Engineer: The site on this Nitrospirota thioredoxin mixes exposed nonpolar side chains with acidic and basic ones. How does a minibinder cover the greasy parts without stranding a charge?
Target: MTRSTLQAVTDRDFARVVEASSVPVLVEFWKPACGHCRALMKELEQLQEELEEQVAILTMNVEEQFQIAAELEIASLPALALYKNGELVTFIGGLGKKEAIRTKIETALSG
Starting binder: SRARRRRKFRPLSDAQVARYRAASAELDRDDSSYASLSDEQFLVVLAGALDVVRDGLDPEEARREYNRRMPRAPISRRAFLAVVAALR

This is the structural model for those sequences.
């Protein structure tokens, strides 16, 4: 759906959408009452447009889809998890603007 | 069980999720320890409850471990057991 321009992911389809992705995937874990999460989502929408097909940016609403977040032991929101080739590479700090986030993604994927 | 490697994630059934959501809504109204959980505390409670359901950890031990980690926001026995029961 299109409540934002970013694709929402469920616990059920996580393996297909995130782990089987042919490009790196950044997943934002968020919840509706979290203002910082929504502010970050707006930055990520702009970043998705700039990245085009190089990285897929997806969202998981932890109130509805809590299982992956619990498995990853996420203890604060927002949380950004970067996946490549089906594996978690790292968590990226959610501070700041899309440019800083992009730099962190590029650095993590270079390593 | 605390070393999280995403290998063979198996989602809970639709019925388990529905029961959890109903229990969570009731606890938000009826249990102050649950209603006051922050974003991060909520997920830590869930991780503990899943350890009970999936790994057979004793519910009271899991609750005490959460309360030890979150001493300023302890969860009541009733609320924790309700979450565990809903996820079974």
């Amino acid at each position: 759906m299109t409540r934002s321009t970013l694709q929402a992911v469920t616990d059920r389809d996580f393996a297909r959408v995130v782990e089987a992705s042919s490009v790196p995937v950044l997943v934002e874990f968020w919840k509706p009452a979290c203002g910082h999460c929504r502010a970050l989502m707006k930055e990520l929408e702009q970043l998705q447009e700039e990245l085009e097909e190089q990285v897929a940016i997806l969202t998981m609403n932890v109130e509805e889809q809590f299982q992956i977040a619990a498995e990853l032991e996420i203890a604060s929101l927002p949380a950004l998890a970067l996946y490549k080739n089906g594996e978690l590479v790292t968590f990226i700090g959610g501070l700041g603007k899309k440019e800083a986030i992009r730099t962190k993604i590029e650095t993590a994927l270079s390593g | 069980s605390r070393a999280r490697r995403r290998r063979k994630f198996r989602p809970l059934s639709d019925a388990q999720v529905a029961r959890y959501r109903a229990a969570s809504a009731e606890l938000d109204r009826d249990d102050s320890s649950y209603a006051s959980l922050s974003d991060e505390q909520f997920l830590v409670v869930l991780a503990g409850a899943l350890d009970v359901v999936r790994d057979g950890l004793d519910p009271e031990e899991a609750r005490r471990e959460y309360n030890r980690r979150m001493p300023r926001a302890p969860i009541s026995r009733r609320a924790f057991l309700a979450v565990v029961a809903a996820l079974r």

Analyst: Initially, the binder's fourth helix lies against target F66, A69, A70 and A75, while its first loop runs past target Q67. Every structure and outcome here is computed, not measured.

Engineer: The starting design is our incumbent. How does binder L12→F affect predicted binding?

Analyst: Negatively. L12, in that loop, touches target Q67 and hydrogen-bonds to it through its backbone. The variant has no reliable pose; perhaps the ring is too bulky.

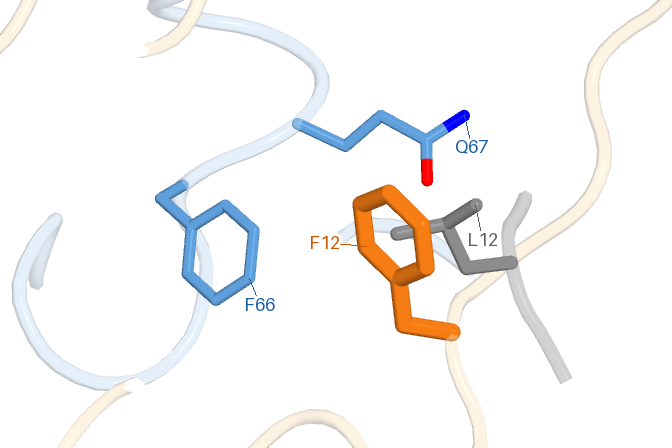
L12→F beside target F66 and Q67, with the old side chain gray, the new one orange and target residues blue. Throughout, dashed lines are the polar contacts of just the one model drawn; the discussion ignores those that don't recur across predictions.

Engineer: Which is predicted to bind more tightly, R21→Y + L50→I or the incumbent?

Analyst: The incumbent. R21, in helix 2, hydrogen-bonds to target E63's backbone, and L50, in helix 4, grazes target A70. The variant's placement is uncertain, and either change could be responsible.

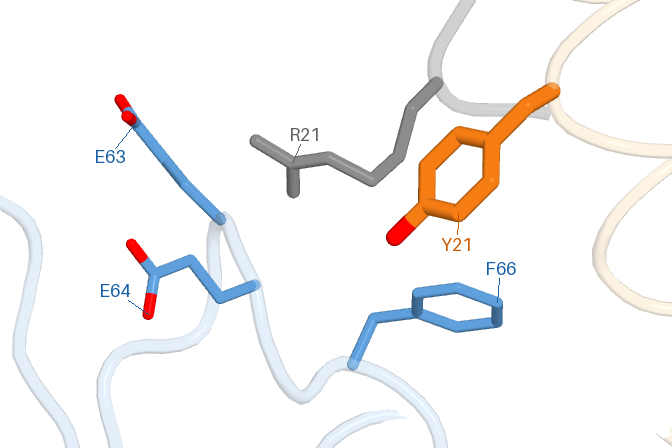
R21→Y near target E63, E64 and F66.

Engineer: Does F9→R gain or lose predicted affinity?

Analyst: Neither, so the incumbent stays. The loop's F9 rests against target D11, Q67, I68 and E71. Arginine trades that packing for a salt bridge to E71, apparently an even exchange.

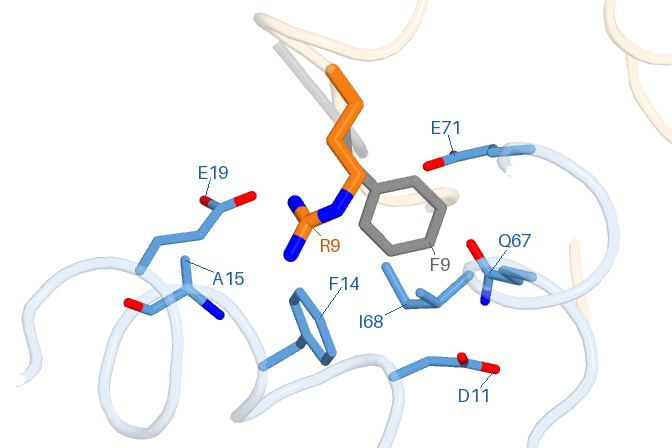
F9→R near target D11, Q67, I68 and E71.

Engineer: True or false: V44→L and the incumbent are expected to bind about equally.

Analyst: False; the variant is predicted to bind better and becomes the incumbent. On helix 4, valine touches only target A75. Leucine also reaches E73, probably covering more of that target loop.

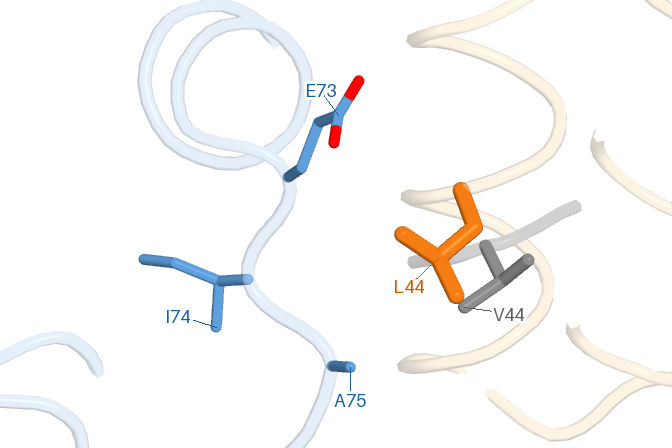
V44→L beside target E73, I74 and A75.

Engineer: Up, down or flat for P11→I + E40→M?

Analyst: Down, by prediction. Loop residue 11 goes from brushing the target to packing against its D11 and R12. On helix 4, E40 pairs with target K31 and contacts A75, S76 and L77, whereas methionine retains only A75. The pose also shifts, complicating blame.

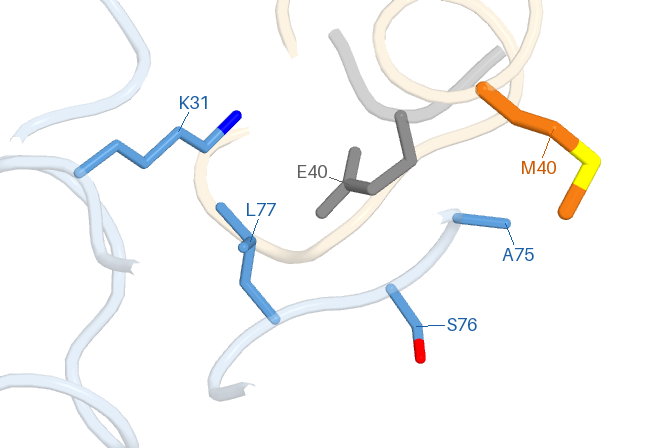
E40→M near target K31, A75, S76 and L77.

Engineer: What does F9→L + R54→E do to modelled binding?

Analyst: It weakens it greatly, leaving no dependable pose. The ring that contacts target D11, Q67 and I68 is gone, and helix 4's R54, which pairs with target E71, becomes a potentially repelling acid. Their effects can't be separated.

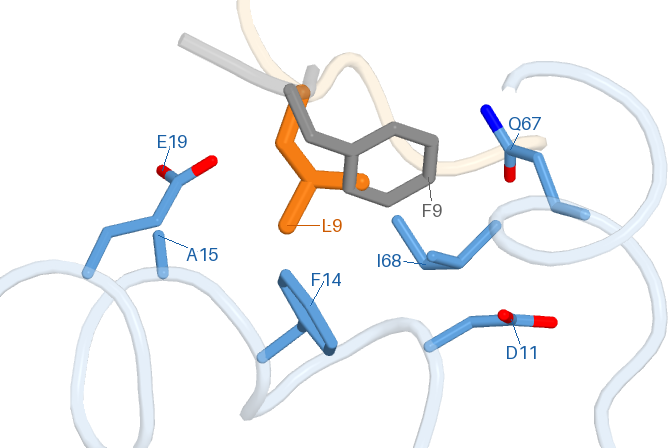
F9→L near target D11, Q67 and I68.

Engineer: L43→R + D55→F or the incumbent: which is modelled as tighter?

Analyst: The incumbent, by far; the variant cannot be placed confidently. On helix 4, L43 nestles among target V62, F66, A69 and A70, while D55 has no lasting contact. Burying a charge in that nonpolar patch is probably costly.

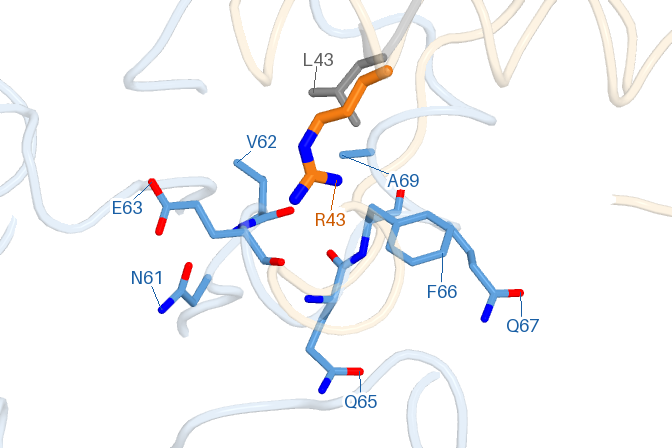
L43→R, overlaid on the earlier pose, near target V62, F66 and A69.

Engineer: Does K8→R + L43→R gain or lose expected affinity?

Analyst: It loses heavily in the prediction, again without a trustworthy pose. Loop residue K8 touches target E19, and arginine preserves its charge. Both rounds share L43→R, making it the likelier cause, though it never appears alone.

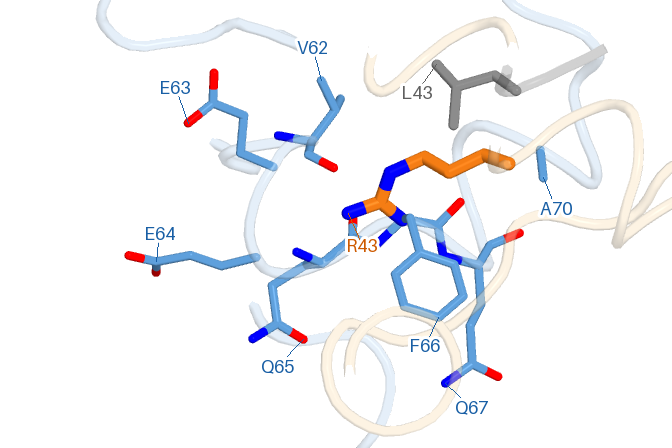
L43→R, overlaid on the earlier pose, near target V62, F66 and A70.

Engineer: Claim: D39→S leaves predicted binding about the same.

Analyst: False; it is far better and becomes the incumbent. D39, on helix 4, pairs with target K31 but sits near the negative E63. Serine hydrogen-bonds to E63 instead. Turning repulsion into a bond seems to outweigh the lost salt bridge.

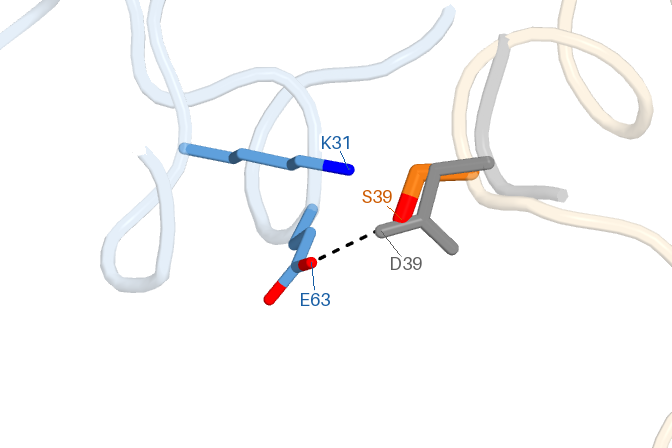
D39→S near target K31 and E63.

Engineer: E40→Q: up, down or flat?

Analyst: Sharply down, in the model. Glutamine keeps the packing on target A75, S76 and L77, but the K31 salt bridge becomes a neutral hydrogen bond. Binder R7 also loses its pairing with target E71. With shape nearly unchanged, charge appears important.

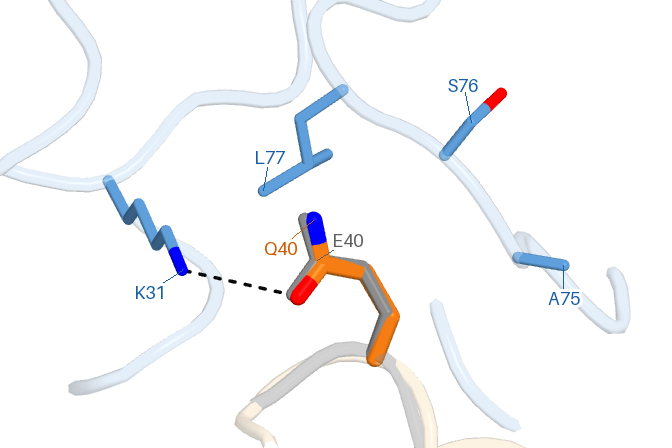
E40→Q near target K31, A75, S76 and L77.

Engineer: How does predicted binding respond to A25→R + D28→G?

Analyst: Positively, and both are carried forward. Neither helix 2 position touches the target consistently, before or after, so the contacts don't explain it.

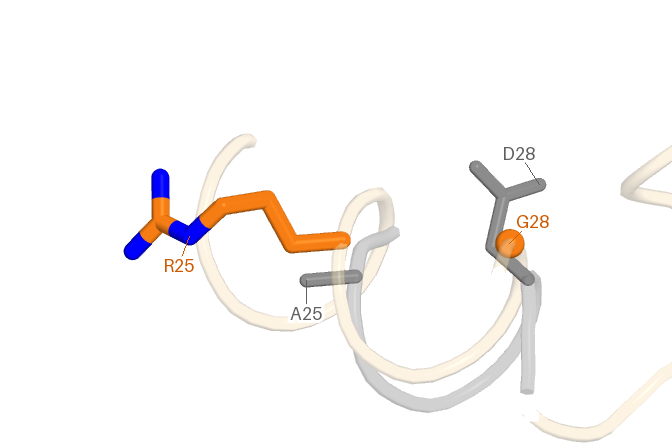
A25→R + D28→G, with no target residue close enough to draw.

Engineer: Compare E40→R with the incumbent: which is expected to hold tighter?

Analyst: The incumbent, by a wide margin. Arginine keeps only the contact with target A75 and puts a positive charge where K31 had an acidic partner. Binder S39's bond to target E63 also disappears, and new contacts elsewhere evidently don't compensate.

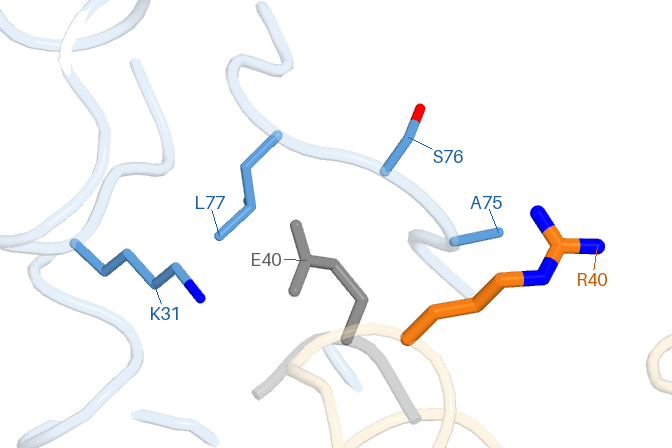
E40→R near target K31, A75, S76 and L77.

Engineer: Is affinity gained or lost with R2→A + R10→E?

Analyst: Gained, the prediction says, giving a new incumbent. Neither arginine, in helix 1 or the following loop, has a steady contact, nor does A2. E10 hydrogen-bonds through its backbone to target Q67, and binder L50 now packs against target E71. The loop may sit better, but neither change is isolated.

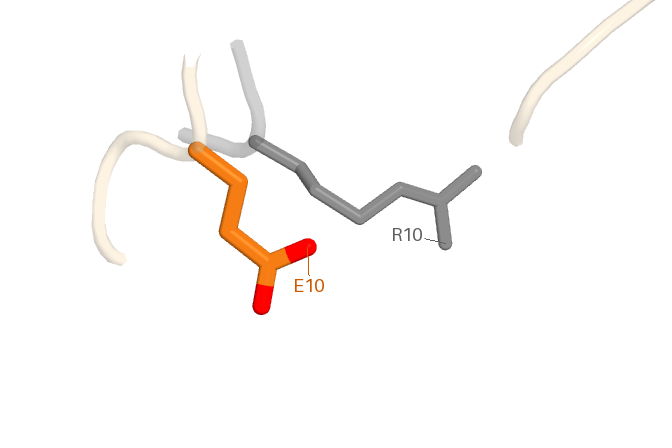
R10→E, with no target residue close enough to draw.

Engineer: True or false: P11→S + L44→E is modelled to bind about as well as the incumbent.

Analyst: False; it is far worse, with no convincing pose. P11 only skims the target, while L44 covers target E73 and A75. Glutamate there would face another acid, though losing proline's rigidity could also matter.

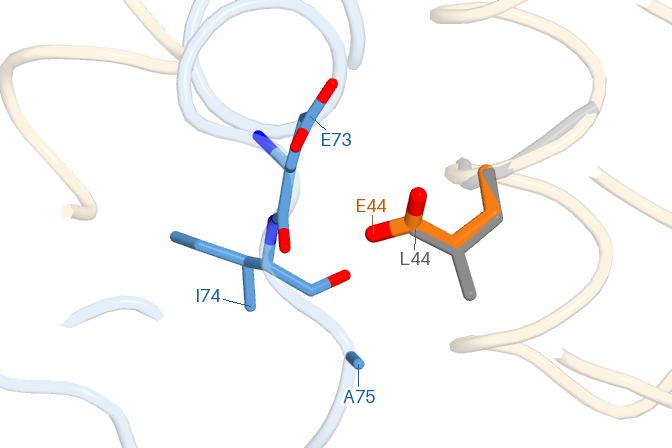
L44→E, overlaid on the earlier pose, beside target E73, I74 and A75.

Engineer: Up, down or flat with F9→Y + F42→K?

Analyst: Predicted up, and both are kept. Tyrosine retains packing on target F14, Q67 and I68, drops contacts with E19 and E71, and hydrogen-bonds to D11's backbone. Its hydroxyl may suit this partly polar spot. Position 42, on helix 4, has no stable contact either way but could contribute indirectly.

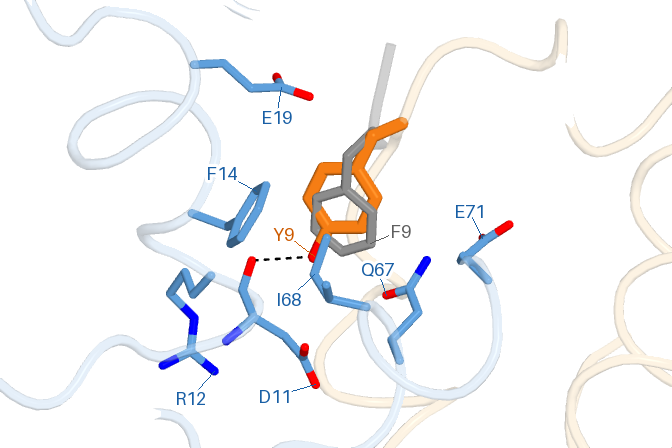
F9→Y near target D11, F14, Q67 and I68.

Engineer: How is computed binding affected by R21→L + E40→D?

Analyst: Very negatively. L21 still touches target F66 but loses arginine's hydrogen bond, now to E64's backbone. D40 keeps the K31 salt bridge and L77 contact but misses A75 and S76. Glutamate's length may matter too, though the changes are confounded.

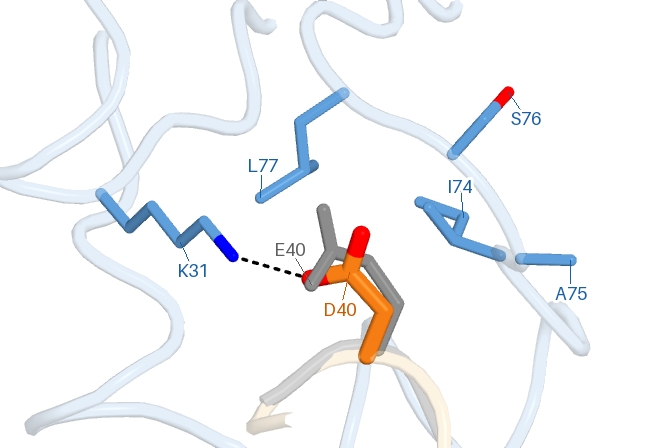
E40→D near target K31, A75, S76 and L77.

Engineer: Which has the tighter predicted binding, S39→E + L50→A or the incumbent?

Analyst: The incumbent, by a lot. E39 replaces serine's hydrogen bond with an acid against target E63, and A50 no longer reaches target E71. Binder R7, Y9 and E10 also lose polar contacts. Both repulsion and lost packing are plausible causes.

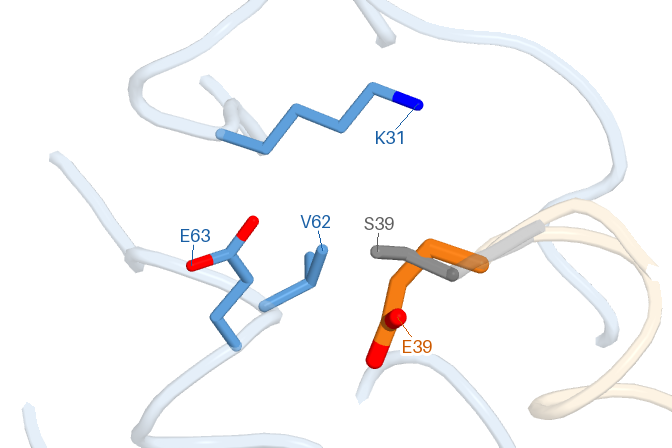
S39→E near target K31, V62 and E63.

Engineer: Which design is best overall?

Analyst: The one carrying R2→A + F9→Y + R10→E + A25→R + D28→G + D39→S + F42→K + V44→L. It is predicted to bind far better than the start, with a confidently modelled interface.
Final binder: SAARRRRKYEPLSDAQVARYRAASRELGRDDSSYASLSSEQKLLVLAGALDVVRDGLDPEEARREYNRRMPRAPISRRAFLAVVAALR

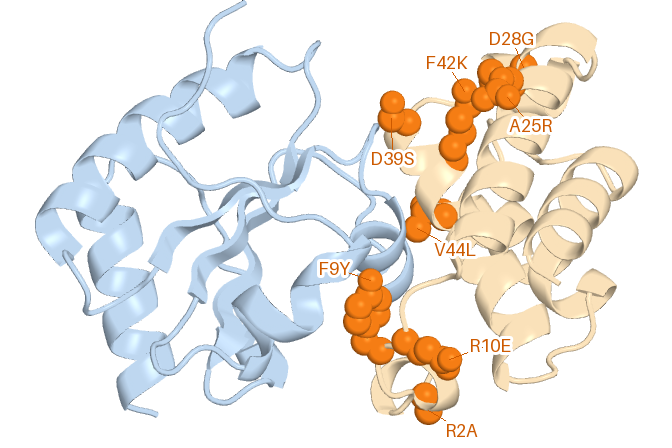
The final complex, with the target pale blue, the binder pale orange and side chains differing from the start as orange spheres.

Engineer: So what does this target want?

Analyst: The predictions favor a nonpolar face on binder helix 4: L43 and L46 over the target's F66 and neighbouring alanines, and L44 reaching E73 and A75. At the edge, they favor a small neutral hydrogen-bonder at binder 39 for target E63, and glutamate at 40 for target K31.

The favored binder loop keeps L12, carries tyrosine at 9 and makes backbone bonds to target Q67. Binder R21 bonds to target E64's backbone, while R4, R7 and R69 pair with target E71 or E73.

The predictions disfavor acids at binder 39, neutralizing or reversing the charge at 40, and phenylalanine at 12. On the weaker evidence of paired changes, they also argue against charges at 43 or 44 and a shorter acid at 40.